# Side-chain swaps in a minibinder against a DUF59 protein

A tryptophan on a strand of the target, a DUF59 domain-containing protein from Actinomycetes, marked the site where a 94-residue minibinder paired with it backbone to backbone. All structures and binding effects described here were computed rather than measured, and may be mistaken.

Target sequence: MTNAMPPPTPEDLGAAPLWENYIIAQATQASLGLIPRNALALGVTVDGLDVTVTCQLQAITRADKEDLREIAQELTLLLGAHVNVTSAHHILESPVITPHDAASWIFVARADAA

Starting binder: SDDDDDYYYYFEIQFKFPGGGEYTEEEEKFFEKIKDLFAKRIGKFQKKGTSLEDLEELLNELKELKKEVEKSEALKSLADILIFVVEQMIERKQ

In silico complex, binder last:
């Protein structure tokens, strides 16, 4: 047992899903306490070292934008400065989640019947 | 309307596997267990601070679940990633 496991890198990707799954797990940690109030869904897209925190919302406020930036900043701290983490958002009336989305979702708000 | 009975935020953690697309039955069962464990332990994190007790319980549950999938290198690797990240969460809380 090693004292510490170094974080995976894209070059560790004899198992490409290993890098993506690592980022999904770290994005879960990075988003704790920071999910934007108006978020319908939050996820990440991973393209090698280019990682995008993506959020679906009905409307976006300045506070929501700051939350997304903070999540991206936390994720950068967890992954390392060599990873390019940005954020993006989409304005939608309701969450759109499909099995073939480029984003890997980590959070979906439950809409009520109203 | 603001008469929502119970408005919860749900974690929907979608992991990737080398087969692309559809999961095997073993992978689906593993995902359901992971989703249940994270919802039970981490779902509380979205509203308030993280409990060290919940993280330690999640860690133990992940280690037990890893034993169930020792034949699948993909599921073993995912379990190891999750264990690593939860250990990191615990370390940062202390």
């Amino acid at each position: 047992m090693t004292n510490a496991m170094p974080p995976p890198t894209p070059e560790d990707l004899g198992a490409a899903p290993l890098w993506e799954n690592y980022i999904i797990a770290q994005a879960t940690q990075a988003s704790l306490g920071l999910i934007p109030r108006n978020a319908l869904a939050l996820g990440v897209t991973v393209d090698g070292l280019d990682v995008t925190v993506t959020c679906q919302l009905q409307a976006i406020t300045r506070a929501d934008k700051e939350d997304l930036r903070e999540i991206a900043q936390e994720l950068t701290l967890l992954l390392g400065a060599h990873v390019n983490v940005t954020s993006a958002h989409h304005i939608l009336e309701s969450p759109v989640i499909t099995p073939h989305d480029a984003a890997s979702w980590i959070f979906v708000a439950r809409a009520d019947a109203a | 309307s603001d008469d929502d009975d119970d408005y919860y935020y749900y974690f929907e953690i979608q992991f990737k596997f080398p087969g692309g697309g559809e999961y095997t039955e073993e992978e689906e069962k593993f995902f359901e267990k992971i989703k249940d464990l994270f919802a039970k332990r981490i779902g509380k994190f979205q509203k308030k601070g993280t409990s060290l007790e919940d993280l330690e319980e999640l860690l133990n549950e992940l280690k037990e679940l890893k034993k169930e999938v020792e034949k699948s290198e993909a599921l073993k690797s995912l379990a190891d990633i999750l264990i690593f990240v939860v250990e990191q969460m615990i370390e940062r809380k202390q």

Binder residues 8–16, the first strand and its flanking loops, ran along target S104–R110, which included that tryptophan, W105. The binder's fourth helix lay against the target helix spanning L18–Q29. Each mutant was made from, and compared with, the best design so far.

## The fourth helix and the paired strand

Q88→N with M89→S lowered computed binding. In the binder's fourth helix, Q88 had hydrogen-bonded to target Q26 and Q29, whereas the shorter asparagine found no lasting partner. S89 formed a hydrogen bond to target Q29 but gave up methionine's contact with L32. Reduced reach may have mattered at either position.

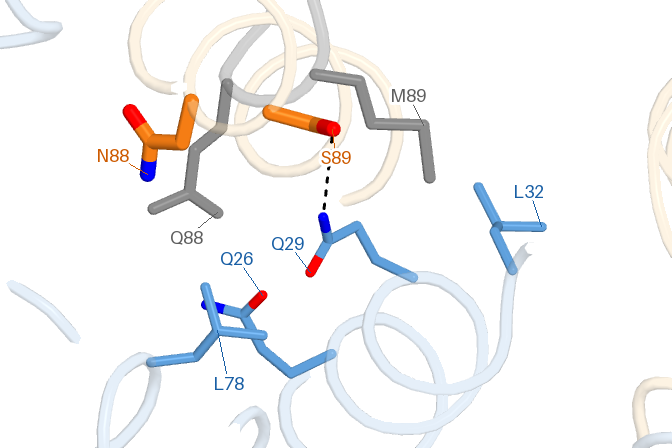
Q88→N and M89→S near target Q26, Q29 and L32, with old side chains gray, new ones orange and target residues blue. These views use one predicted model apiece and draw its polar contacts as dashes; a bond that most other predictions lack is treated as absent in the text.

The mutant carrying E12→V and Q88→W was less likely to bind, by the model. V12, just past the binder's strand, kept the backbone bond to target I106 and rested against W105 instead of V108. W88 reached target L78 but made no hydrogen bonds to Q26 or Q29, which again suggested a role for the original glutamine.

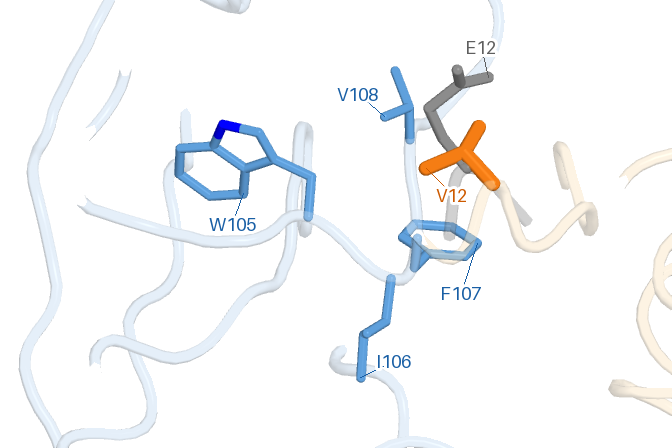
E12→V beside target W105, I106, F107 and V108.

K16→A with R92→D gave a predicted loss. In the binder's loop, A16 retained the backbone bond to target N21 and touched E20, but lost lysine's hydrogen bond to S104. Binder R92 had bonded to target Q29 and formed a salt bridge with E74. Aspartate only grazed Q29, and its negative charge was probably a poor match for E74.

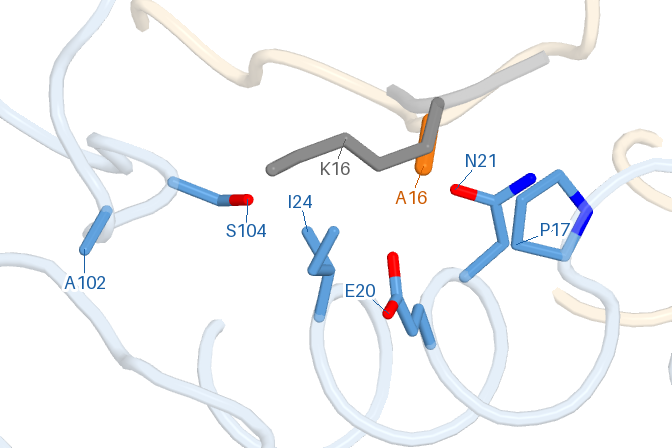
K16→A near target E20, N21 and S104.

Pairing Y9→M with V85→L was computed to be unfavorable. On the binder's strand, M9 kept tyrosine's contact with target F107 and exchanged A109 for I35. In the helix, L85 added target Q29 to valine's contacts with A25 and Q26. The backbone bond between binder Y8 and target R110 disappeared, so the strand pairing may have loosened.

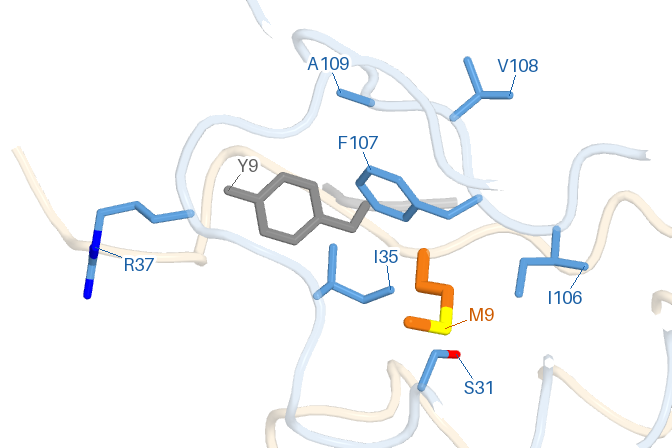
Y9→M among target I35, F107 and A109.

With Y7→Q and M89→N, computed binding went down. Binder Y7 had leaned on target R110 from the loop before the strand, and glutamine held no stable contact there. N89, like the earlier serine, gained a hydrogen bond to target Q29 and lost L32. In both mutants binder R92 lost its own bond to Q29, hinting that polar residues at 89 competed for it.

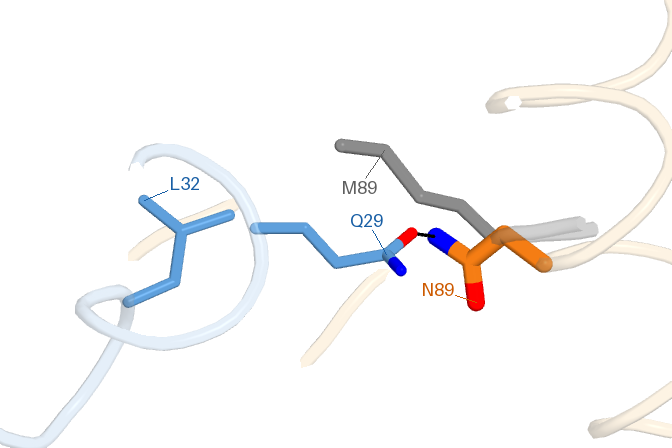
M89→N beside target Q29 and L32.

## Nonpolar contacts around the target helix

F15→K with I81→R produced a large predicted loss. Binder F15 had lain against target N21 and I24, and binder I81 against target L18, N21 and Y22. The mutant could not be placed reliably, leaving its contacts unknown. Burying positive charges where hydrophobic side chains had sat was a plausible cause.

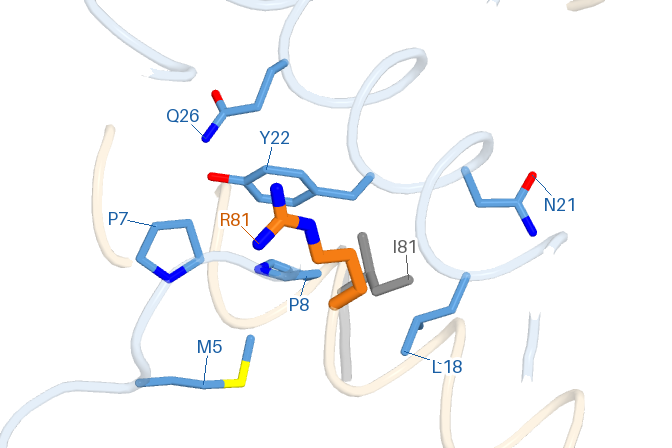
I81→R, laid onto the earlier design's pose, near target L18, N21 and Y22.

Combining F15→M and V85→L made the design far less likely to bind, by the model. Both swaps preserved hydrophobic character, facing target N21 and I24 in one case and A25 and Q26 in the other, yet no dependable arrangement emerged. The earlier V85→L mutant had still docked, which cast suspicion on removal of the F15 ring without isolating it.

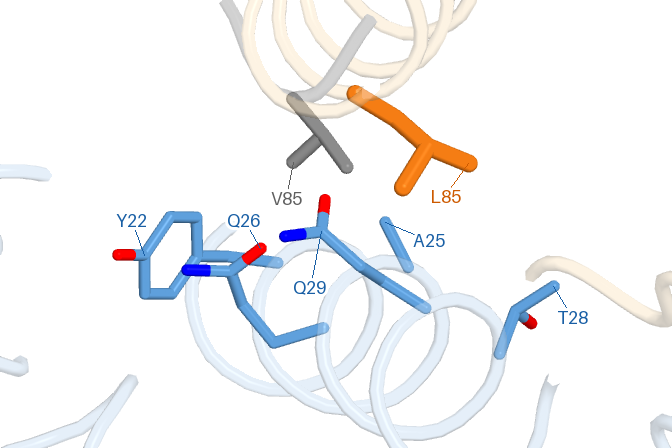
V85→L near target A25, Q26 and Q29.

Q46→L with R92→Q reduced computed binding. In the binder's second helix, L46 kept the contact with target I35 and added L32, a reasonable setting for leucine. Q92, however, only brushed target Q29 and could not form the salt bridge to E74. Losing arginine's interactions may have outweighed the extra packing, and the starting design remained the best so far.

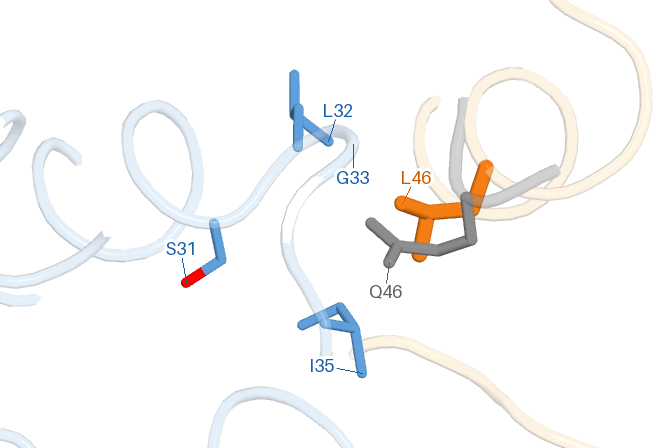
Q46→L beside target L32, G33 and I35.

## The binder's strand and loops along target W105

I13→A with E87→K brought a large predicted gain. Binder I13 had made only glancing contact with target I24, T28, W105 and I106, whereas A13 formed backbone hydrogen bonds with W105 and I106. Binder Q14 gained contact with target S104 and a bond to the W105 backbone, and binder I42 met target F107. The smaller side chain probably let the loop settle against the target strand. Helix position 87 had no persistent target contact before or after, although an indirect contribution could not be excluded. Both swaps were carried forward.

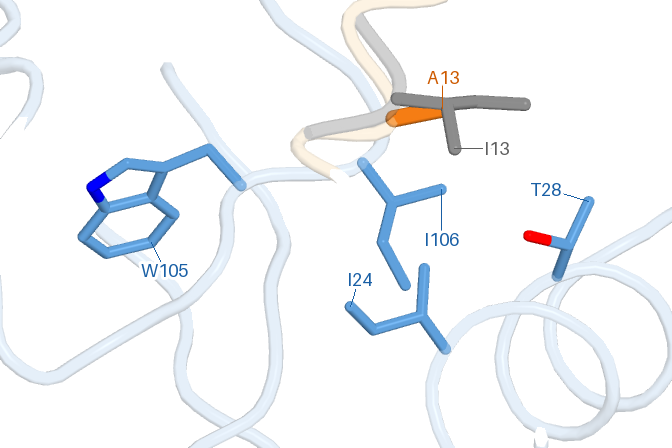
I13→A among target I24, T28, W105 and I106.

Adding Y8→P and E12→I raised computed binding. P8 preserved the backbone bond to target R110 and may have stiffened the entry to the binder's strand. E12 had rested on target W105 and V108; I12 also covered I106 and F107 while keeping the backbone bond to I106. A hydrophobic, β-branched residue plausibly suited this nonpolar strand, though neither swap was tested alone. This mutant became the best design so far.

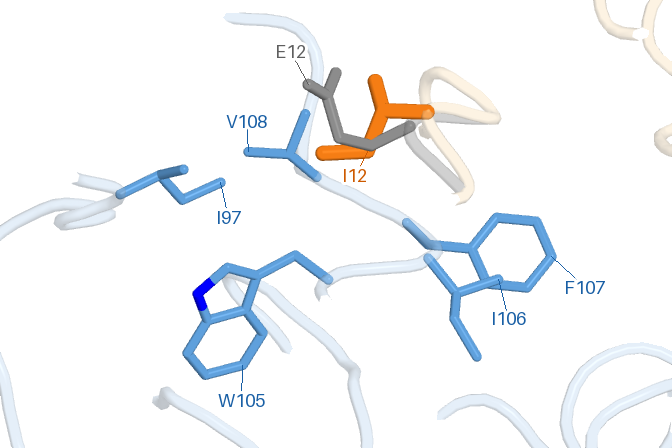
E12→I beside target W105, I106, F107 and V108.

A13→I with L78→F was computed to be strongly unfavorable. The restored isoleucine touched target I24 and kept the backbone bond to I106, but binder Q14 lost contact with target S104. F78, in the fourth helix, met target N21 as leucine had. The result fitted a preference for a small residue at 13, although the modest contact changes did not explain its size.

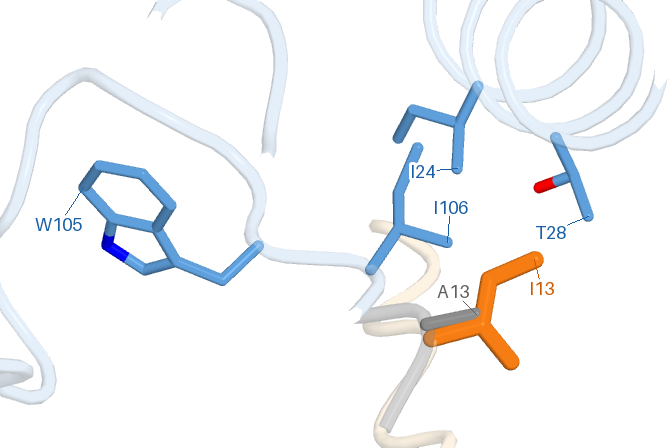
A13→I among target I24, T28, W105 and I106.

Y10→K with K16→P left the design less likely to bind, by the model. K10 kept the backbone bond to target V108 but lost the ring's packing against it. P16 stayed against target P17 and E20 and bonded to N21, but could not replace lysine's hydrogen bond to S104. Binder Q14 also lost its bonds to target W105, suggesting that proline had distorted the loop.

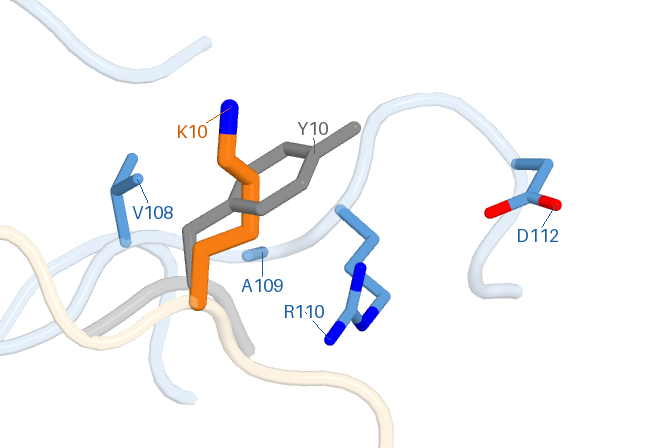
Y10→K near target V108, A109 and R110.

When K16→P was paired with S77→A, computed binding fell steeply. Here P16 lay against target E20 and I24, without the hydrogen bonds to N21 and S104, and binder Q14 again lost its bonds to target W105. In the fourth helix, A77 sat more firmly on target L18 than serine had, apparently too little to compensate.

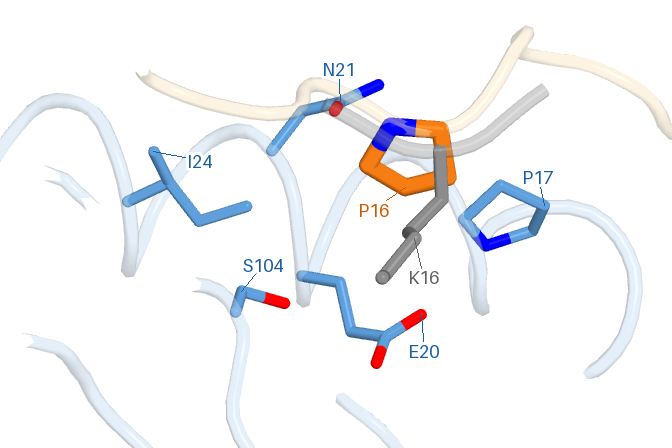
K16→P near target E20, N21, I24 and S104.

K16→P alongside Y23→P gave a predicted loss. Binder loop position 23 had no lasting target contact in either form. P16 kept the backbone bond to target N21, and this time the bonds from binder Q14 to target W105 survived. Every mutant that replaced K16 had lost its hydrogen bond to target S104, making that a more consistent explanation than loop distortion.

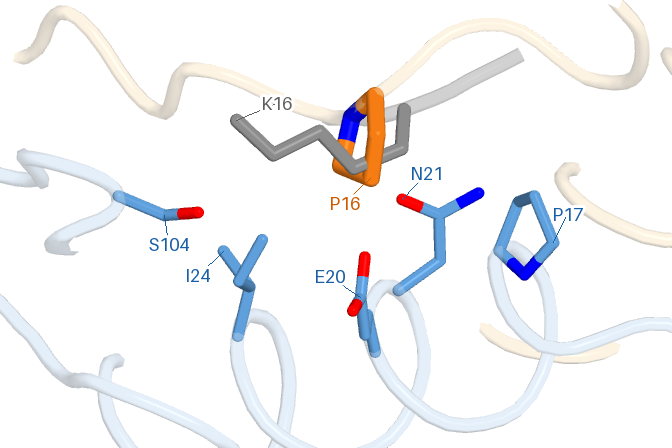
K16→P beside target P17, E20, N21 and S104.

## Both flanks of the target helix

F15→N with D80→W sent computed binding sharply down. N15 no longer held target N21 or I24, while W80 rested on target M5, which aspartate had scarcely reached. The binder shifted: its P8 lost the backbone bond to target R110, and its Y9 left target I35 and P36. Like the lysine and methionine mutants, this suggested that F15 anchored the pose, although it was never swapped alone.

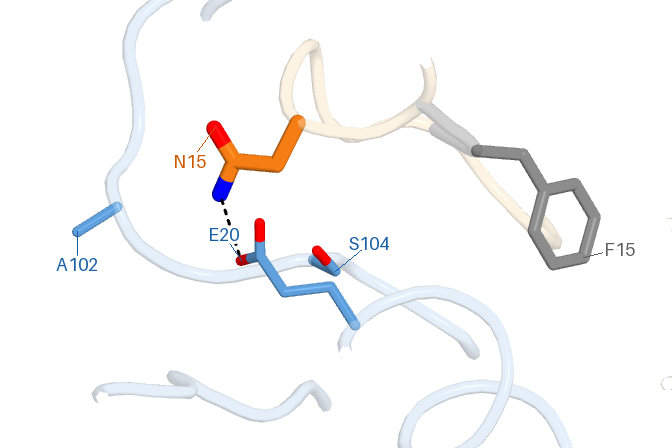
F15→N, with the old binder laid onto the new pose, near target E20, A102 and S104.

The mutant with D5→E and M89→F was much less likely to bind, by the model. Position 5, in the binder's first helix, only skimmed target R110 with either acid. F89 kept contact with target Q29 and added L32, but binder Q88 lost its hydrogen bond to Q29. The rigid ring may have crowded this polar cluster, though the contacts hardly accounted for so large a drop.

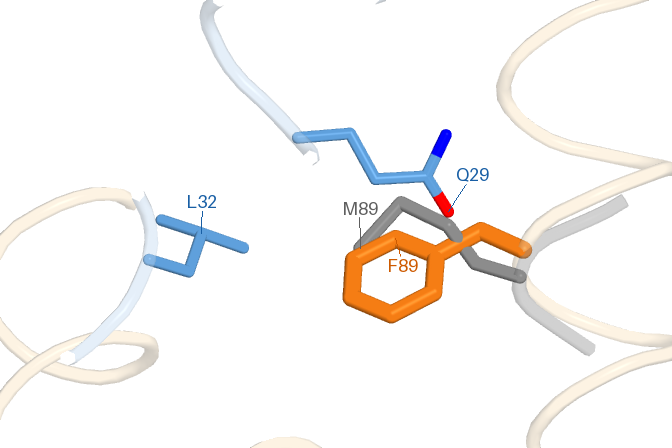
M89→F beside target Q29 and L32.

F84→S with R92→Y was computed to be unfavorable. Binder F84 had covered target N3, P7 and Y22, whereas serine made only faint contact with M5. Y92 retained arginine's packing against target L78 but neither the bond to Q29 nor the salt bridge to E74. Either the missing aromatic surface or the missing charge could have been responsible.

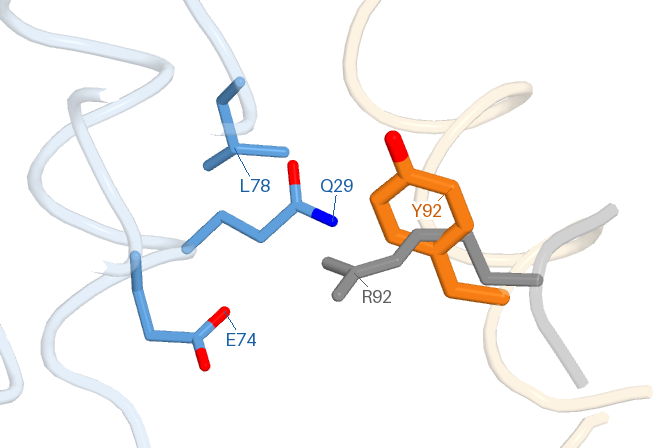
R92→Y near target Q29, E74 and L78.

## The whole interface

The best design overall carried Y8→P, E12→I, I13→A and E87→K. It showed a large predicted gain over the start, and its interface was modelled with confidence.

Final binder: SDDDDDYPYYFIAQFKFPGGGEYTEEEEKFFEKIKDLFAKRIGKFQKKGTSLEDLEELLNELKELKKEVEKSEALKSLADILIFVVKQMIERKQ

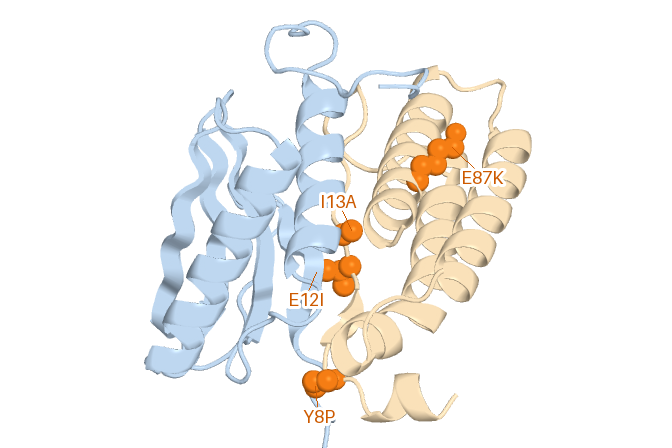
The final complex, with the target pale blue, the binder pale orange and side chains that differ from the start as orange spheres.

The predictions favored a binder that paired its backbone closely with target W105–R110. Along the binder's strand and loop, this meant tyrosines at 9 and 10, hydrophobic isoleucine at 12, a small residue at 13, phenylalanine at 15 against target N21 and I24, and lysine at 16 to reach target S104. On the fourth helix, they favored nonpolar I81, F84 and V85 over target L18–Q26, followed by long, flexible side chains: Q88 for target Q26 and Q29, M89 beside Q29, and positively charged R92 for target E74.

Because swaps came in pairs, each of these preferences remained an inference. The predictions argued against bulk at binder position 13, removal of the ring at 15, alanine or proline at 16, short polar or aromatic residues at 89, and loss of the hydrogen-bonding reach at 88 or the positive charge at 92.